Shaping a Nanobody to an XRE Family Transcriptional Regulator

A polar protein surface poses a chemical problem: its groups already form hydrogen bonds with water, and a binder must replace those bonds at the right distances and angles. The site studied here, on an XRE family transcriptional regulator from Muribaculaceae, mixed polar and charged side chains with a few nonpolar ones across helices and loops. The binder was a 118-residue nanobody. All structures and binding effects described here were predicted by computation, not measured in a laboratory.

Target sequence: MDICDRINAIIQHENMNVSSFARHIGVGDQTVRGVVVMRRNKPGYDFLLKVVRAFDWLDTDWLITGEGNMVRSLKQQPDAAPVTDQVDALLTIIREKDERIEQLIRENTLLRHNP

Starting nanobody: QVQLQESGGGLVQPGGSLRLSCAASGSFSDSNDMGWYRQVPGKERELVATITSSGSTNFADSARGRFTISRGNAKNTVYLQMNNLKPEDTAVYYCWSFDRDSNDDDTWGQGTQVTVSS

Folding the sequences together gives this model.
């Protein structure tokens, strides 16, 4: 999966088309088409910067390297809340991750017993 | 057909604030993108701010940190709050929309003038 494929994945994740994606990131339709449809051009720095800034959920490392997940983790979110609200948000995240870990442990145990 | 009506433009002193509104009328689905572009005479329209149907926002560098974009409850209205206005923000501001369900071209408003006099 190359960088053009990853940009297509972003477009599909948002359920956009070429025109709506171009308008949202602030480039011309032909620029987007040249990257994702015609694949004549690899996206340059300015194009990638516009993509990263247009989707606050987007993991920049995934876009550049293809490694990890397309949607960024909560630890990369800007800190805009008061300290008490931040603690409550972190506790919620911890609870959600604990529940996911328990789910994965359960699934793993089932796979080992029922191959 | 979809029609866009802008309001809230006007004359303001540097450092002032304006709030632009845009309402879509006609057949317009909840699955839409909306936003604002602006144009100085003799130049192409440029991005100011956009908001997608999923709520993702984007801003031009010149607007980032000074402007905010939001929707009304019915998703057929978009607002642009412009703070700390500068003479460089003087332009005609166009509301823009794309209705993902109609498979149509972009729709643009007639524009509203914003003038920041120094």

Numbering runs sequentially along each chain and follows no antibody scheme. Residues belong to the binder unless assigned to the target. Initially, the binder's CDR2 loop lay against target His24, while CDR3 and nearby framework residues surrounded target Arg23. Each step altered the best design so far, called the incumbent.

Step 1. With p.Thr50His, p.Thr52Ser, p.Ser54Gly and p.Ser56Gly in CDR2, the binder's predicted hold on the target was far weaker. Thr50 had hydrogen-bonded to target His24, Thr52 had rested against target Met16 and His24, and Ser54 and Ser56 had bonded to target Glu14 and Trp57, respectively. The variant had no dependable binding position, so the starting design stayed.

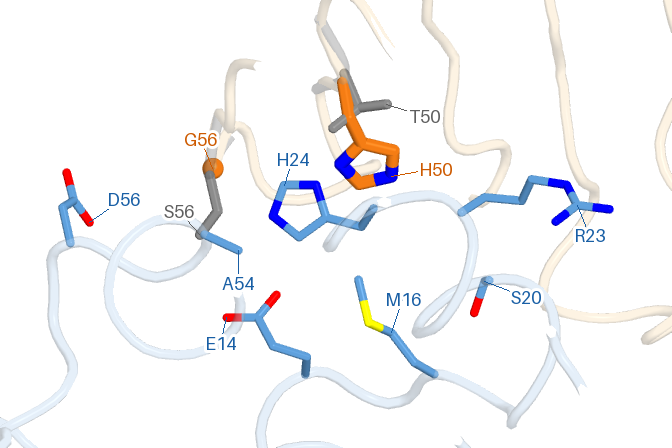
The p.Thr50His and p.Ser56Gly replacements are overlaid on the earlier pose near target Glu14, His24 and Ala54, with old side chains gray, new ones orange and target residues blue. These views use one predicted model apiece and draw its polar contacts as dashes; some don't hold up in repeat predictions, and the text doesn't count them.

Step 2. The variant with p.Asn32Arg in CDR1 and p.Arg100Lys in CDR3 was predicted to gain affinity and became the incumbent. Neither residue at position 32 touched the target steadily. Lys100 kept arginine's hydrogen bond to the backbone of target Glu14 but lay against target Asn15 instead of Met16. The slimmer cationic tip may have suited this loop, although the replacements could not be credited separately.

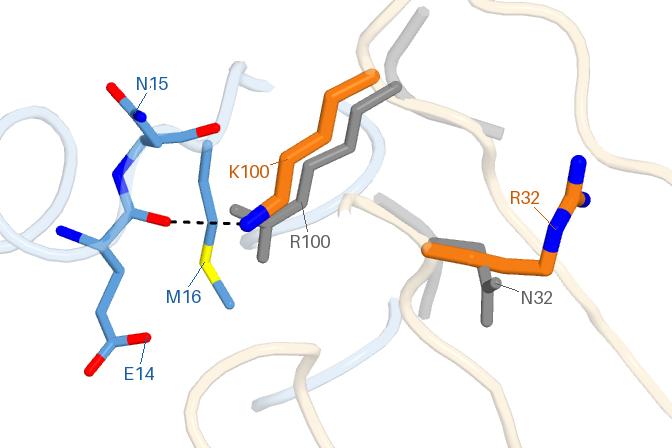
The p.Arg100Lys and p.Asn32Arg replacements are shown with target Glu14, Asn15 and Met16.

Step 3. In the p.Phe98Asp variant, altered in CDR3, modelled recognition of the target was better, and the replacement was kept. Phenylalanine had leaned on target Asn17 and Ser20, whereas aspartate only grazed Ser20. Asp33 gained a hydrogen bond to that serine and Thr52 one to target Glu14, while Lys100 lost its bond to the Glu14 backbone. Removing the ring plausibly let polar partners approach a polar patch.

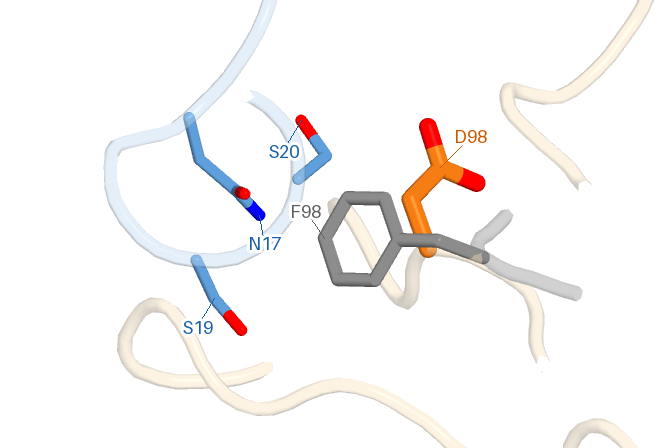
The p.Phe98Asp replacement is shown beside target Asn17, Ser19 and Ser20.

Step 4. With the reversion p.Lys100Arg, the complex was computed to be far less stable, and lysine stayed. Lys100 had bonded to the backbone of target Asn15; arginine also reached the Glu14 backbone and Met16. However, Asp33 lost its bond to target Ser20, and Tyr37 traded its packing and backbone bond at target Arg23 for a side-chain bond. Extra local contacts apparently came at the expense of the wider fit.

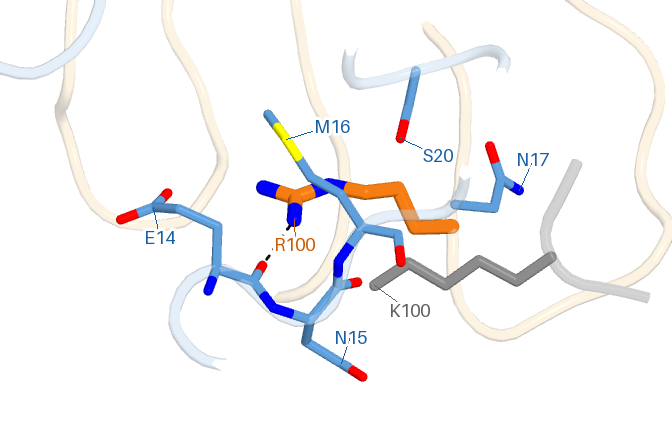
The p.Lys100Arg replacement is shown near target Glu14, Asn15 and Met16.

Step 5. Combining p.Thr50Asn, p.Asn58Asp, p.Asp99Gln and p.Asp106Glu gave a binder predicted to be far looser than the incumbent. Thr50 and Asn58 had both bonded to the backbone of target His24, and Asp106 had formed a salt bridge with target Arg23; Asp99 had no steady partner. Aspartate lacks asparagine's donor group, a possible cost, but no reliable complex emerged to confirm this.

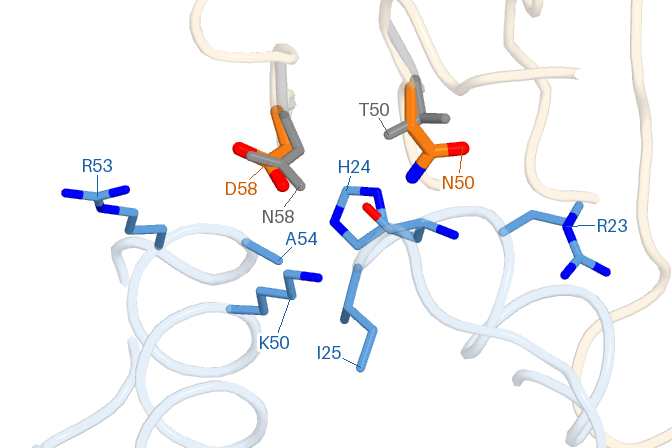
The p.Asn58Asp and p.Thr50Asn replacements are overlaid on the earlier pose near target Arg23, His24 and Arg53.

Step 6. The variant with p.Arg32Tyr, p.Thr52Leu, p.Asp98His and p.Lys100Arg came out behind the incumbent in predicted binding. Tyr32 stayed clear of the target, His98 bonded to target Asn17, and Arg100 added backbone bonds. Leu52 preserved the packing but had no hydroxyl for target Glu14. Ser54 also lost its bond to Glu14, as did Asp33 to target Ser20 and Thr50 to the target His24 backbone. These losses may have outweighed the gains.

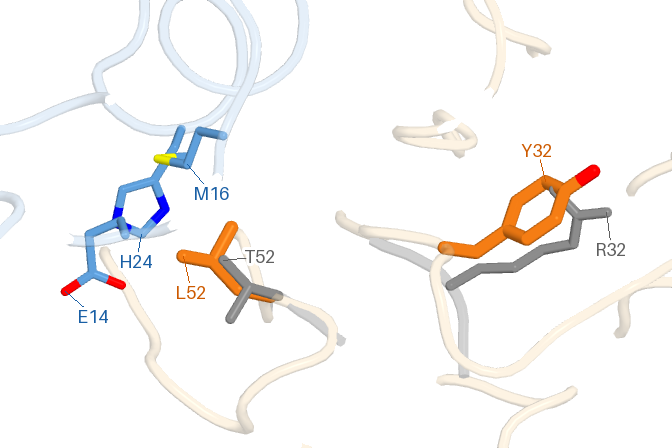
The p.Thr52Leu and p.Arg32Tyr replacements are shown with target Glu14, Met16 and His24, with the old binder overlaid on the new pose.

Step 7. With p.Thr50Asn alone, the binder's predicted hold was far weaker, and threonine was retained. Thr50 had nestled against target His24 and bonded to both its ring and its backbone; the variant could not be placed with confidence. Asparagine is also polar, so the result suggested a need for threonine's short, branched shape and precisely placed hydroxyl.

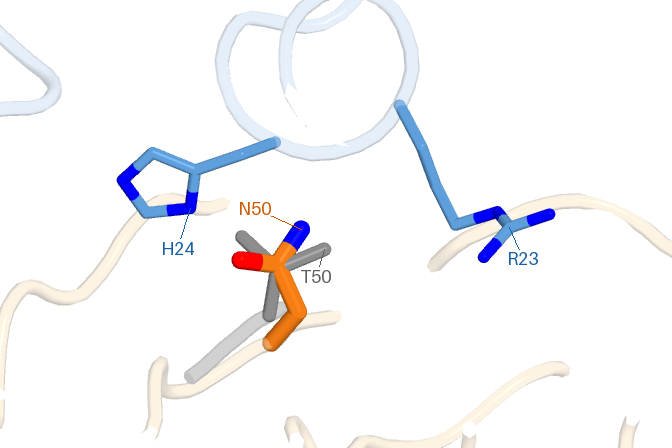
The p.Thr50Asn replacement is shown beside target Arg23 and His24.

Step 8. The variant with p.Ser54Tyr, p.Asn58Pro, p.Asp99Asn and p.Asp105Asn was predicted to lose much affinity and was discarded. Its binding geometry was uncertain. Tyrosine added bulk where Ser54 had bonded to target Glu14, and proline could not reproduce Asn58's bond to the target His24 backbone. Either might have mattered more than the two aspartates, which had made little or no contact.

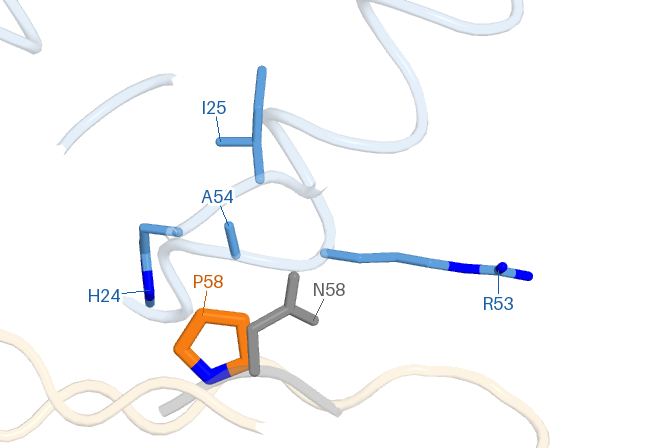
The p.Asn58Pro replacement is overlaid on the earlier pose near target His24, Arg53 and Ala54.

Step 9. With p.Trp96Ser, p.Asp99Thr, p.Lys100Tyr and p.Asp105Gln in CDR3, modelled recognition was far poorer, and the incumbent stood. Trp96 had covered target Ser20 and Arg23, and Lys100 had bonded to the target Asn15 backbone. Serine cannot supply a broad ring for an arginine to lie against, which may partly explain why no convincing complex was found.

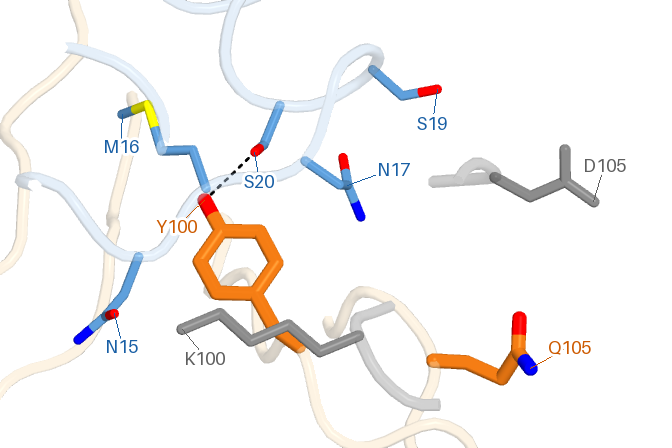
The p.Lys100Tyr and p.Asp105Gln replacements are shown near target Asn15, Asn17 and Ser19.

Step 10. Given p.Asp33Asn, p.Thr52Glu, p.Ser54Val and p.Asn58Phe, the complex was expected to be far less stable, and none was kept. The original residues had hydrogen-bonded to target Ser20, Glu14 and His24. Glu52 might have repelled target Glu14, and valine and phenylalanine lack polar side chains, but the unresolved binding position left these explanations open.

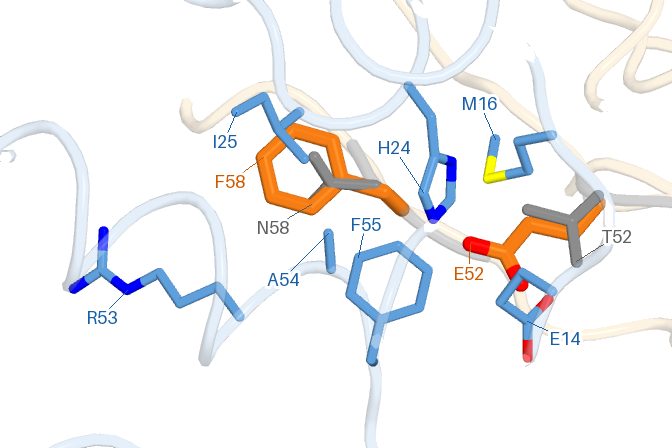
The p.Asn58Phe and p.Thr52Glu replacements are overlaid on the earlier pose near target Glu14, His24 and Ala54.

Step 11. The pair p.Thr52Leu and p.Lys100Glu gave a binder predicted to be far looser than the incumbent. Leu52 again kept its packing but lost the bond to target Glu14, and Glu100 merely brushed target Asn15, having no donor for its backbone. Although Ser56 gained a bond to target Glu14, Asp33 released target Ser20, and Tyr37 lost its packing and backbone bond at target Arg23.

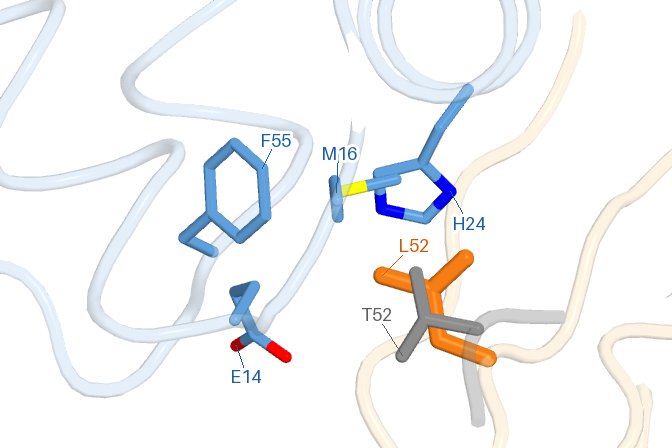
The p.Thr52Leu replacement is shown among target Glu14, Met16, His24 and Phe55.

Step 12. The p.Thr50Gln and p.Asp99Ser variant fell far behind the incumbent in predicted binding. No trustworthy arrangement of the two proteins emerged. Asp99 had lacked steady contacts, so the likelier cause was the longer glutamine disturbing the close fit at target His24, consistent with step 7.

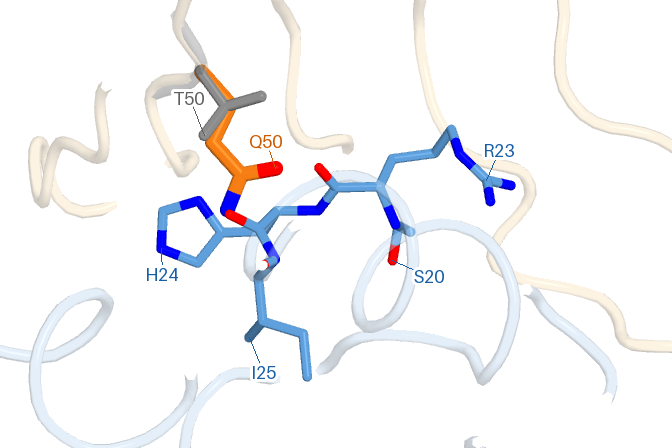
The p.Thr50Gln replacement is overlaid on the earlier pose near target Arg23, His24 and Ile25.

Step 13. In the p.Asp101Arg variant, the binder's computed hold was far weaker, and aspartate stayed. Neither side chain at this CDR3 position touched the target steadily, yet Asp33 lost its bond to target Ser20, and Tyr37 its packing and backbone bond at target Arg23. Direct contacts did not explain this; the charge reversal may have shifted the loop.

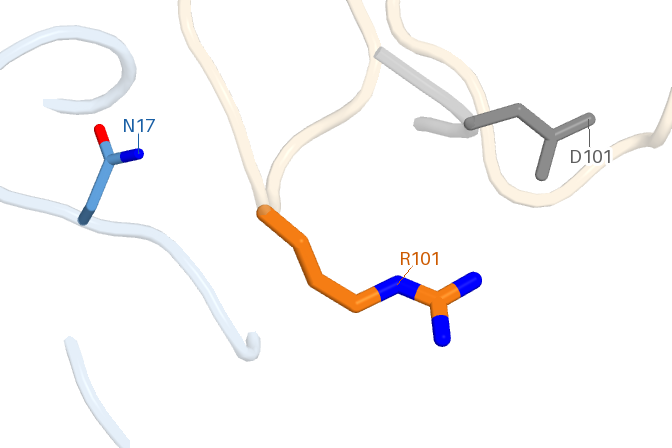
The p.Asp101Arg replacement is shown with target Asn17, with the old binder overlaid on the new pose.

Step 14. The variant with p.Thr50His, p.Thr52Arg, p.Ser56His and p.Asn58Tyr was predicted to lose much affinity and was set aside. Compact residues that had bonded to target His24, Glu14 and Trp57 all became larger. Crowding was a reasonable inference, although the model offered no settled complex to inspect.

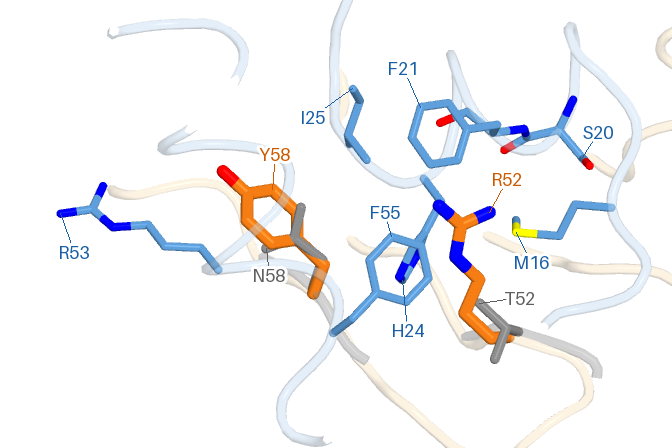
The p.Asn58Tyr and p.Thr52Arg replacements are overlaid on the earlier pose near target Met16, His24 and Arg53.

Step 15. With p.Thr52Gln, p.Ser53Pro, p.Asn58Ser and p.Asp105His, predicted recognition was far poorer, and the incumbent remained. Ser53 and Asp105 had only skimmed the target, whereas Thr52 and Asn58 had both contacted target His24. Altered side-chain reach or a proline-stiffened CDR2 could have been responsible, but the variant's placement was too uncertain to tell.

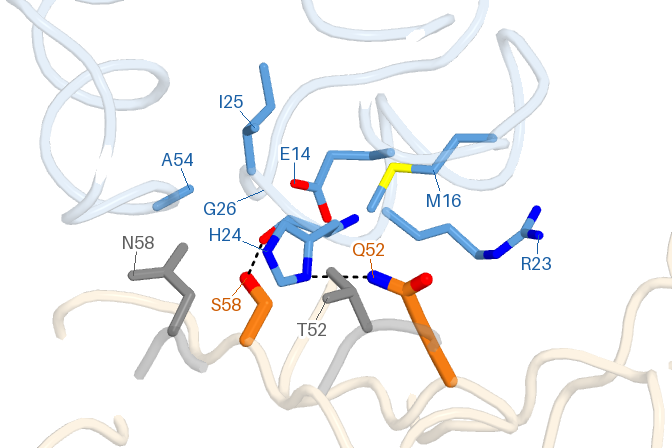
The p.Asn58Ser and p.Thr52Gln replacements are shown near target Glu14, His24 and Ala54.

Step 16. With p.Ile51Leu, p.Ser54Ala, p.Asp105Asn and p.Asp106His, the complex was predicted to be more stable, and all four were kept. Leu51 came lightly against target His24. Ala54 rested against target Glu14, with Ser56 supplying a hydrogen bond in place of Ser54's. Asn105 formed a backbone bond to target Asn17. His106 gave up the salt bridge to target Arg23 but still lay against it and bonded to target Ser19, while Tyr37 gained a bond to the Arg23 side chain. No single replacement could be credited.

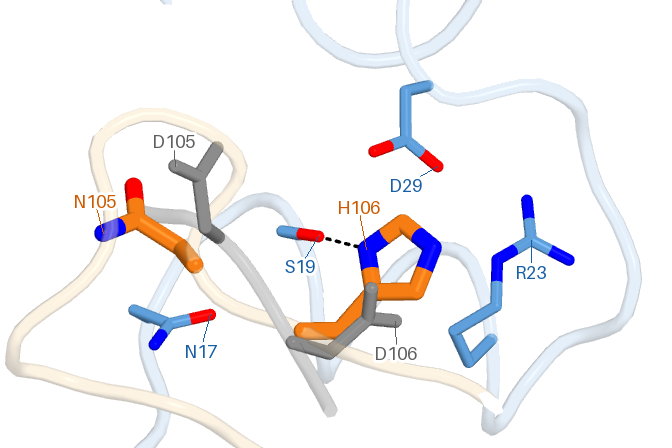
The p.Asp106His and p.Asp105Asn replacements are shown beside target Asn17, Ser19, Arg23 and Asp29.

The design from step 16 was the overall best, with a confidently modelled interface and far better predicted binding than the start. It carried p.Asn32Arg, p.Ile51Leu, p.Ser54Ala, p.Phe98Asp, p.Arg100Lys, p.Asp105Asn and p.Asp106His.

Final nanobody: QVQLQESGGGLVQPGGSLRLSCAASGSFSDSRDMGWYRQVPGKERELVATLTSAGSTNFADSARGRFTISRGNAKNTVYLQMNNLKPEDTAVYYCWSDDKDSNDNHTWGQGTQVTVSS

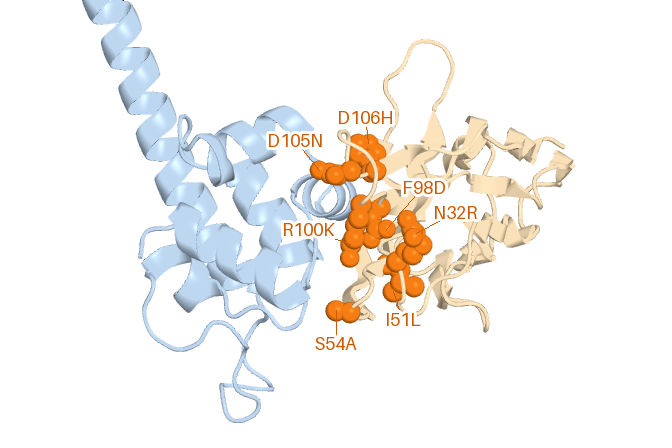
The whole final complex is shown with the target pale blue, the binder pale orange and side chains differing from the start as orange spheres.

The predictions favored compact hydrogen-bonding residues around target His24 and Glu14: most clearly Thr50, supported by Thr52, Ser56 and Asn58, which were never replaced alone. Position 54 accepted a small nonpolar side chain. At target Arg23, the favored design offered the rings of Tyr37, Trp96, His106 and Trp108, without needing a salt bridge, while Asp61 paired with target Arg53. Near target Ser20, the predictions preferred aspartate to phenylalanine at position 98, with Asp33 providing the hydrogen bond. They also preferred lysine to arginine at position 100 in that setting, although Lys100 made no steady contact in the final model. They argued against bulkier residues at position 50, charge reversal at position 101, and replacements that add local contacts while disturbing those at target Ser20 and Arg23.